Designing a minibinder against a DUF3006 domain-containing protein

The starting design was a 79-residue minibinder, modelled against a DUF3006 domain-containing protein from Candidatus Termiticorpusculum sp.

Target sequence: MIIVDRIENGIAVCEIDGVMSDIPLSKISTGVCEGDVLIDLSNEGTFYTVDTAKTEQRRAEITKRFEHLKAKNKK

Starting binder sequence: GVLEEIEREFRSPYGRLLRSPSGREFLAVLVPISPDRESLYVVNEKGELSEVAEVSRNARREDRLRLAREAYDELFPNQ

Backbone model:
């Protein structure tokens, strides 16, 4: 799974199976944001697009973890 | 300790350890609330939470981190 950690200076710094790697934005579909899950459409590392379904699934899991954290901080 | 444990629960890029202008360590957390918006929270060393702002998902990382750093000392003034 390819996850965008941050975007800086025309580079998406991504976590790929737990290892950080840089992907130039020129190889990624327009509109990519931090937290997006990417798909290697070329299968050769030459073009990536956003997996919207997995992106939203992952974002929902973060919200769930936060709600659990809030509940723990209450008596 | 507590901040590092909480940071591990929020995988990249949703949690970040930062230091306030007064030098105190804290955690900034981005919480998704809709497909294009997030709520920015700060968490102190005691694990207490305070909401800073609602931000666009397209907002720049530097701007989000700056909001958290600038707000922290005001939100937790006697820590």
């Amino acid at each position: 799974m390819i996850i965008v950690d941050r975007i800086e200076n025309g580079i998406a710094v991504c976590e790929i199976d737990g290892v950080m790697s840089d992907i130039p934005l020129s190889k990624i579909s327009t509109g990519v944001c931090e937290g997006d899950v990417l798909i290697d459409l070329s299968n050769e590392g030459t073009f990536y697009t956003v997996d919207t379904a997995k992106t939203e699934q992952r974002r929902a899991e973060i919200t769930k973890r936060f709600e659990h954290l809030k509940a723990k901080n209450k008596k | 300790g507590v901040l590092e444990e909480i940071e591990r629960e929020f995988r990249s890029p949703y949690g970040r350890l930062l230091r306030s202008p007064s030098g105190r360590e804290f955690l900034a957390v981005l919480v998704p609330i809709s497909p294009d918006r997030e709520s920015l929270y700060v968490v102190n060393e005691k694990g207490e939470l305070s909401e800073v702002a609602e931000v666009s998902r397209n907002a720049r990382r530097e701007d989000r981190l700056r909001l958290a750093r600038e707000a922290y000392d005001e939100l937790f003034p006697n820590q």

The binder covered two neighbouring surfaces. Along a target helix, binder residues I6, F10, Y14, V31, P32, Y41 and L49 gathered around the hydrophobic face formed by I62, F66 and L69. Beside it lay a largely acidic patch, where binder S12 and P13 met target D5, binder R57 paired with target D36, and binder R61 and R64 formed salt bridges with target E34.

All structures and binding effects described here were computed, and none is an experimental finding. Each design was made from the best design so far, and its swaps were carried forward only where stated.

1. The R61->H variant was predicted to engage the target more strongly than the starting design did, and the swap was kept. In the binder's second helix, histidine stayed against target R6 but gave up the salt bridge to target E34. Removing a positive charge from beside R6 may have outweighed that loss.

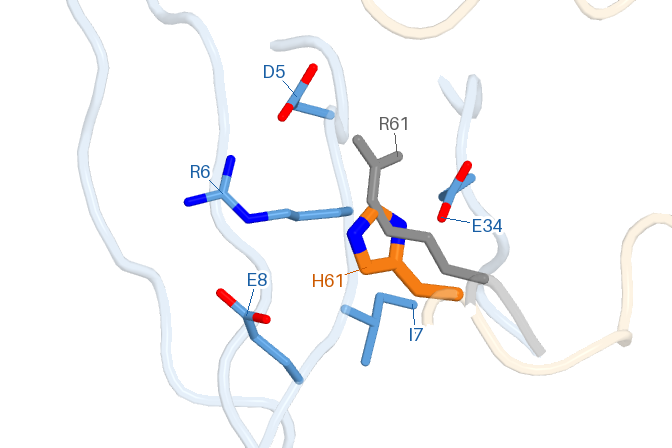
R61->H near target R6 and E34, with the old side chain gray, the new one orange and target residues blue. Dashes in these pictures mark polar contacts in a single prediction; the text counts only contacts that most of the models share.

2. P32->V with E48->Q probably impaired binding, according to the prediction. In the binder's second strand, valine still reached target R59 and T63 but lost proline's contact with I62. Binder E48, in the fourth strand, had only grazed target N73, so position 32 seemed the likelier cause, although the swaps were not separated.

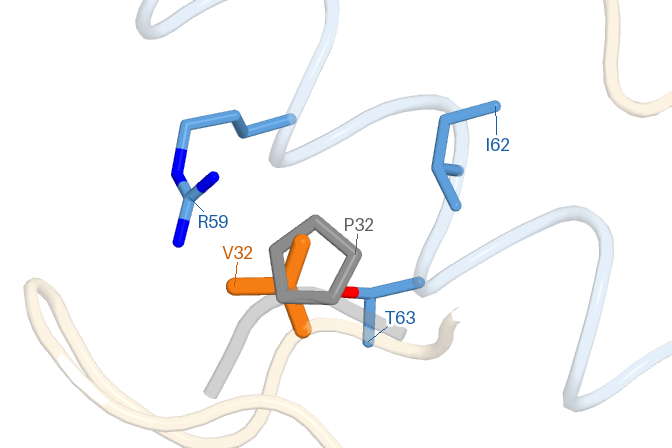
P32->V beside target R59, I62 and T63.

3. What Y41->F did to predicted binding was essentially nothing. Either ring, projecting from the binder's third strand, rested against target F66, suggesting that the hydroxyl added little to this aromatic contact.

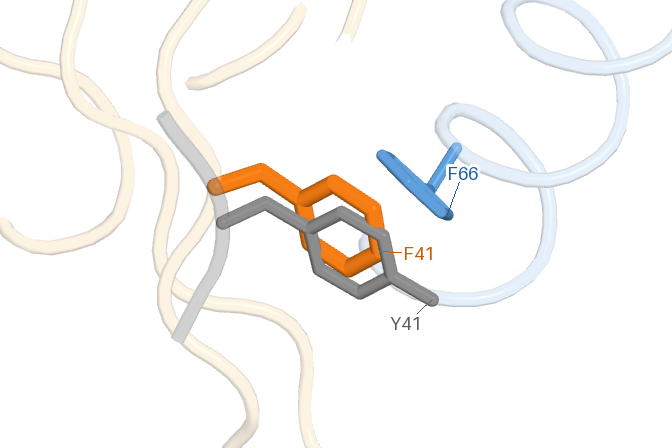
Y41->F beside target F66.

4. E9->I with V31->I yielded a binder expected to grip the target about as firmly as the best design so far. In the binder's first helix, I9 kept the backbone hydrogen bond to target R65 and added packing there. Binder I31, in the second strand, touched target F66 as valine had, while binder L49 lost target L69. The extra hydrophobic bulk brought no evident net gain.

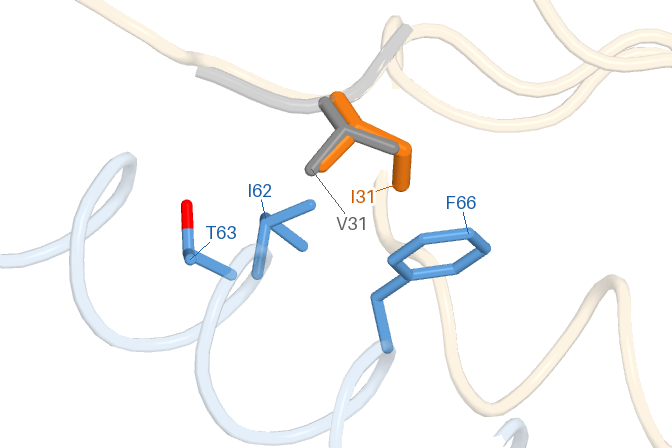
V31->I near target I62, T63 and F66.

5. The variant with H61->F and R64->K was modelled as engaging the target less strongly than the best design so far. Phenylalanine lay against target E34 instead of R6, while lysine, also in the second helix, lost the salt bridge to E34. Binder R57 lost its hydrogen bond to that residue's backbone too. Weaker polar pairing around E34 was a plausible cause, but neither swap could be blamed alone.

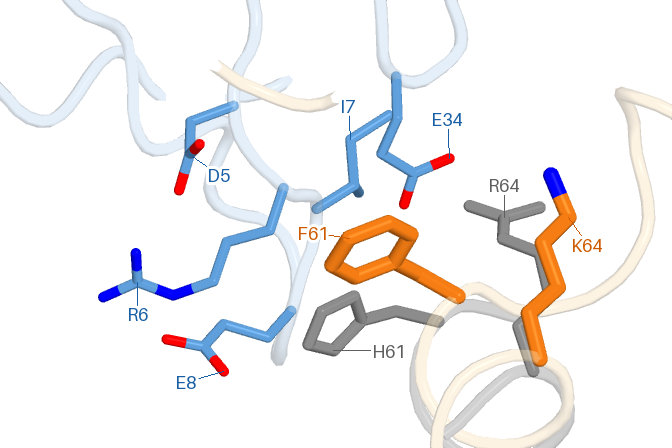
H61->F and R64->K near target R6 and E34.

6. L49->I probably made no difference to computed binding. From the binder's fourth strand, both isomers reached target F66, L69 and K70, so this part of the helix appeared to accept either branching pattern.

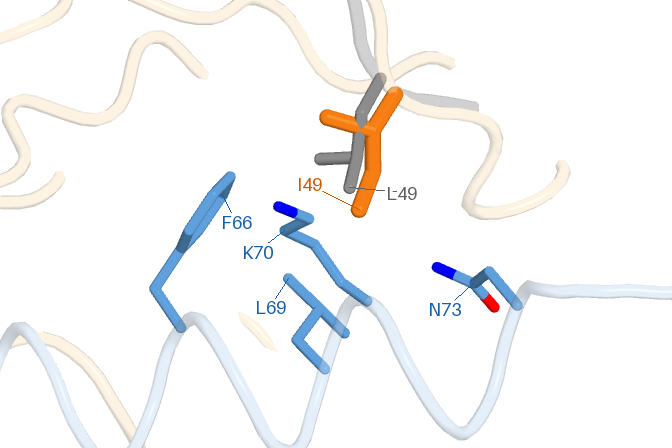
L49->I beside target F66, L69, K70 and N73.

7. The predicted effect of E9->D with R57->Q was to reduce binding. Binder D9 preserved the backbone hydrogen bond to target R65. In a binder loop, glutamine retained arginine's contacts with target C33 and E34 but, being neutral, could not form the salt bridge with D36. That loss offered the simplest explanation, though the swaps came together and binder R16 also lost a hydrogen bond to target D5.

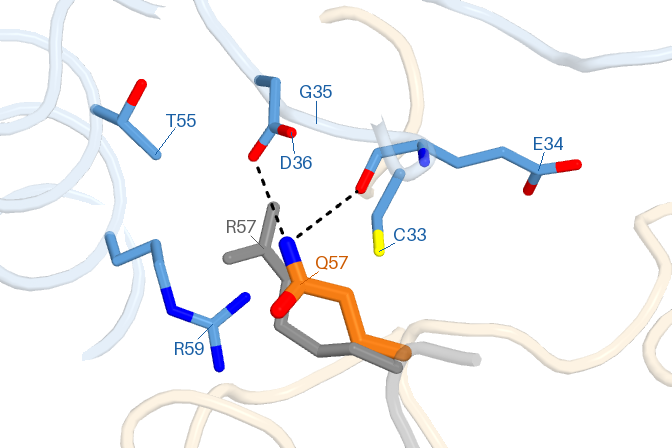
R57->Q among target C33, E34, D36 and R59.

8. P13->S with Y14->G yielded a binder predicted to grip less firmly than the best design so far. In the loop after the binder's first helix, proline had covered target D5, E34 and G35, and tyrosine had touched target I62. Serine now met I62, glycine made no lasting contact, and binder S12 and R16 lost their hydrogen bonds to target D5. Removing both rings may have left the loop poorly seated.

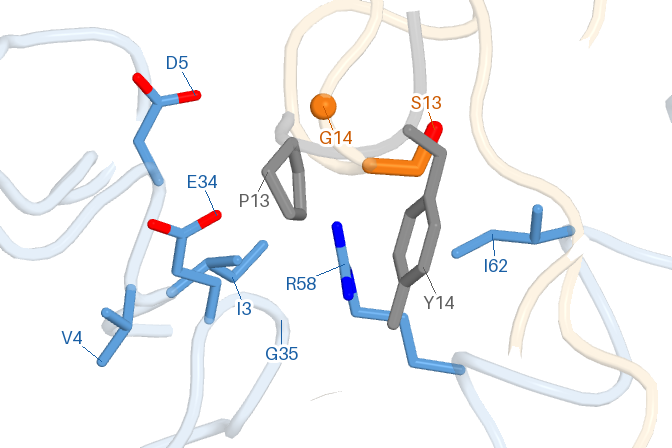
P13->S and Y14->G near target D5, E34, G35 and I62.

9. The R64->N variant engaged the target less strongly, in the model, than the best design so far. Short, neutral asparagine lost the salt bridge to target E34, and binder P13 and R57 also let go of that residue. Binder H61 gained contacts with it, but these apparently could not replace a long, positive side chain.

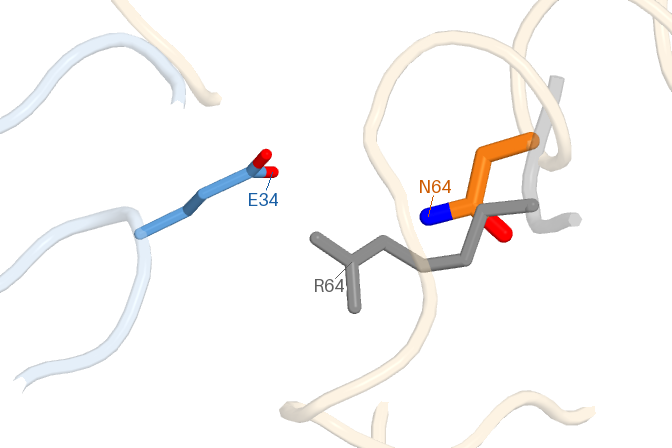
R64->N near target E34.

10. P32->S was predicted to impair binding. Proline had nestled against target R59 and I62, with a backbone hydrogen bond to T63; serine offered only a hydrogen bond to R59. As with valine, the I62 contact vanished, suggesting that proline's ring fitted this stretch of the target helix particularly well.

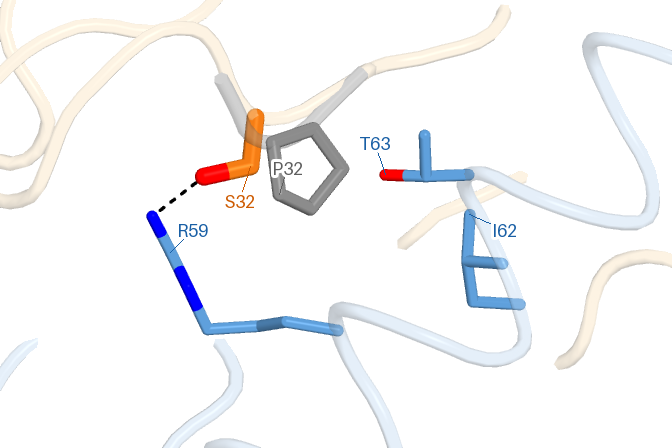
P32->S beside target R59, I62 and T63.

11. What S12->W did to modelled binding was reduce it. Tryptophan spread from the binder loop over target D5 and E15 and kept the backbone hydrogen bond to target R58. However, the hydrogen bonds from binder S12 and R16 to D5 disappeared. The large ring may have covered acidic groups while displacing their polar partners.

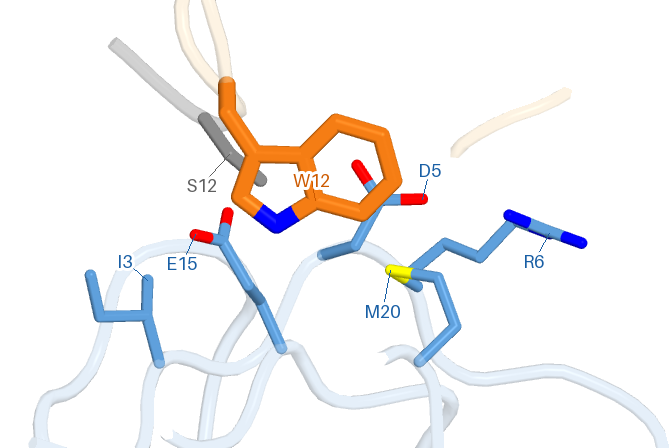
S12->W among target I3, D5, R6, E15 and M20.

12. S12->P with P13->G yielded a binder predicted to grip more firmly than the best design so far, and both swaps were kept alongside H61. Binder P12 lay against target I3, D5 and E15. Serine's hydrogen bond to D5 and the old proline's packing were gone, but binder G13 now bonded to D5 through the backbone. Binder R11 gained a backbone hydrogen bond to target R58, and binder Y14 reached target G35 and R58. Rigid proline followed by flexible glycine plausibly reseated the whole loop, so the credit belonged to the pair.

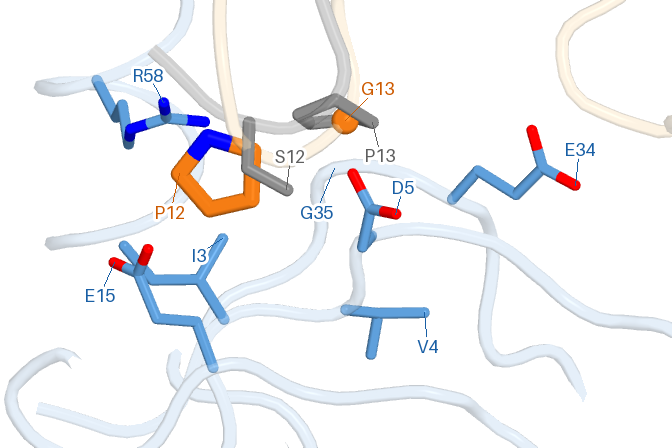
S12->P and P13->G near target I3, D5, E15, G35 and R58.

13. The E38->N variant was expected to engage the target about as strongly as the new best design. In the binder's third strand, a salt bridge to target R59 became a hydrogen bond. Binder R57 gained a salt bridge to target E56, while binder Y14 and R57 lost hydrogen bonds to target R59 and E34, respectively. These changes may have roughly cancelled.

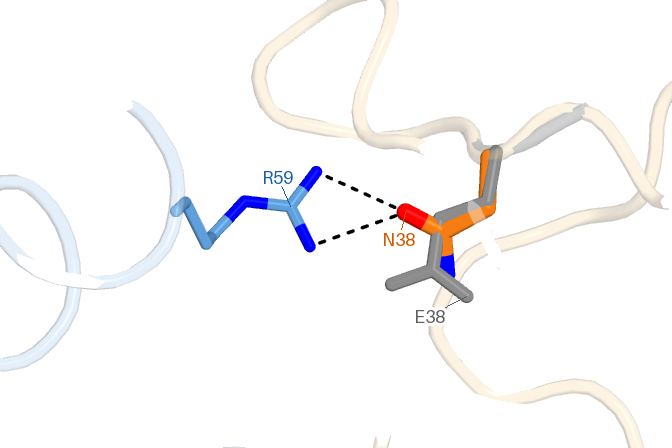
E38->N beside target R59.

14. E9->L probably made no difference to predicted binding. The hydrogen bond to target R65 ran through the backbone and survived, as it had with isoleucine and aspartate, which suggested why this side chain mattered little.

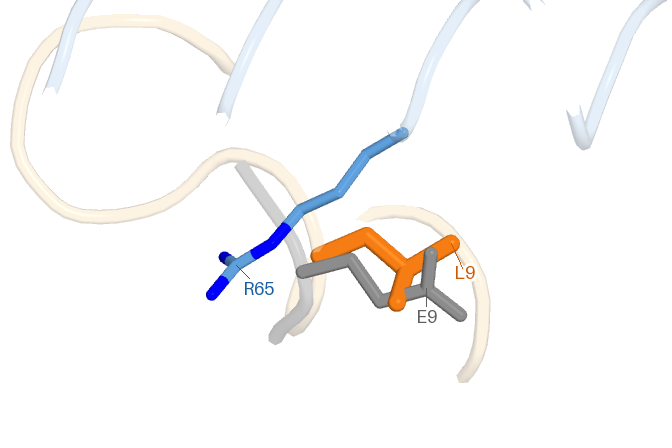
E9->L beside target R65.

15. The computed effect of R64->K, this time alone, was essentially nil. Lysine maintained the salt bridge to target E34, although binder Y14 lost its packing against target R59. Read alongside designs 5 and 9, this suggested that either positive residue could serve, provided its surroundings allowed the bridge to form.

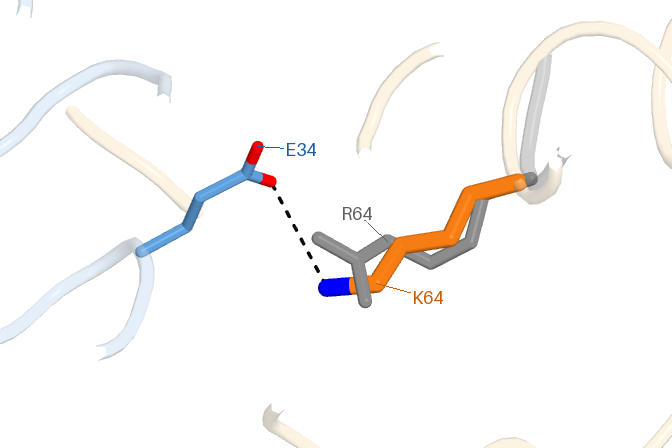
R64->K near target E34.

16. P12->S with Y14->F yielded a binder modelled as gripping less firmly than the best design so far. Serine hydrogen-bonded to target E15 but no longer lay against D5. Phenylalanine kept tyrosine's packing but lacked the hydrogen bond to target R59, and binder R57 lost its bond to target E34. A looser loop, the missing hydroxyl or both could have been responsible.

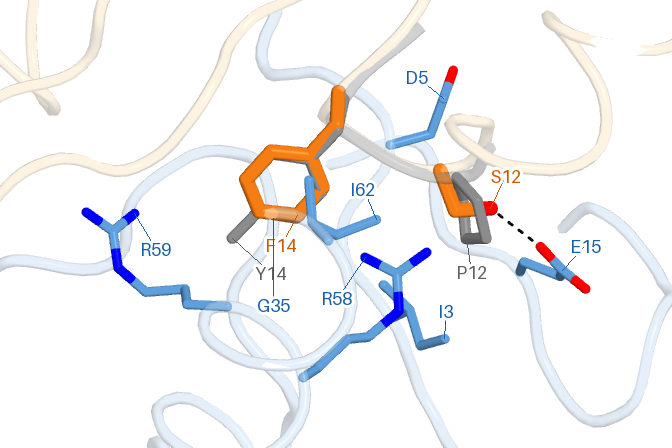
P12->S and Y14->F near target I3, D5, E15, R58 and R59.

17. The V29->I variant was predicted to engage the target about as strongly as the best design so far. In the binder's second strand, valine had only brushed target F66, whereas the longer isoleucine settled against it. The contacts did not explain why this brought no gain.

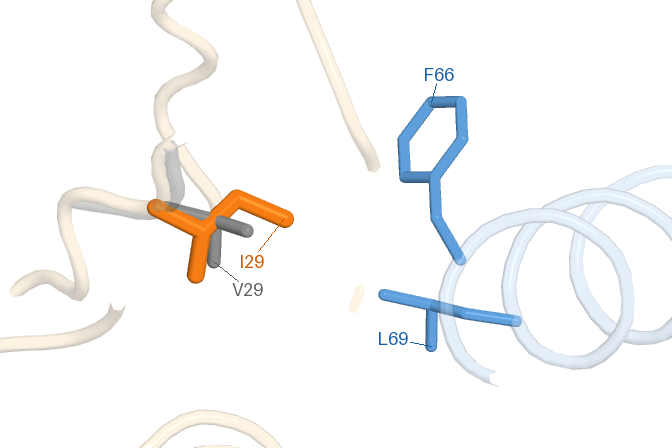
V29->I near target F66 and L69.

The overall best was design 12, which carried S12->P, P13->G and R61->H. It was predicted to bind far better than the starting design, and its interface was modelled with confidence.

Final binder sequence: GVLEEIEREFRPGYGRLLRSPSGREFLAVLVPISPDRESLYVVNEKGELSEVAEVSRNARHEDRLRLAREAYDELFPNQ

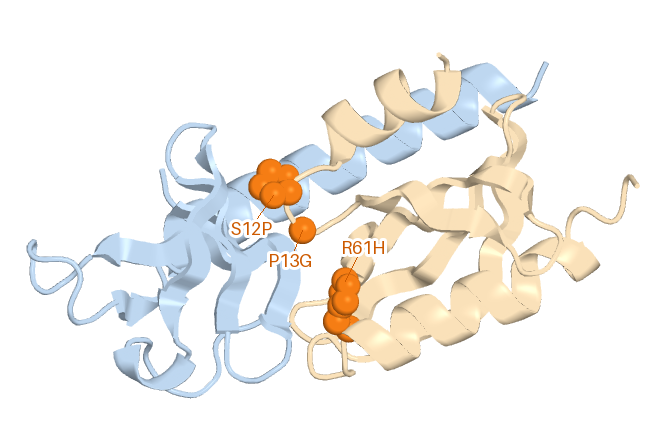
The final complex, with the target pale blue, the binder pale orange and the side chains changed from the start as orange spheres.

Against the target helix, the predictions favored a hydrophobic cover over I62, F66 and L69, supplied by binder I6, F10, V31, P32, Y41 and L49. Conservative swaps at binder positions 29, 31, 41 and 49 were tolerated without gain, whereas both designs lacking proline at 32 fared worse.

Against the acidic patch, they favored a closely fitted binder loop: proline at 12, glycine at 13 for a backbone bond to target D5, and tyrosine at 14 reaching across to the helix. They also favored binder R57 for target D36, a long positive side chain at binder position 64 for target E34, and histidine over arginine at binder position 61, beside target R6. The changes to avoid, on these predictions, were a bulky aromatic at 12, stripping the rings from 13 and 14 together, and neutral replacements that broke the salt bridges at 57 or 64.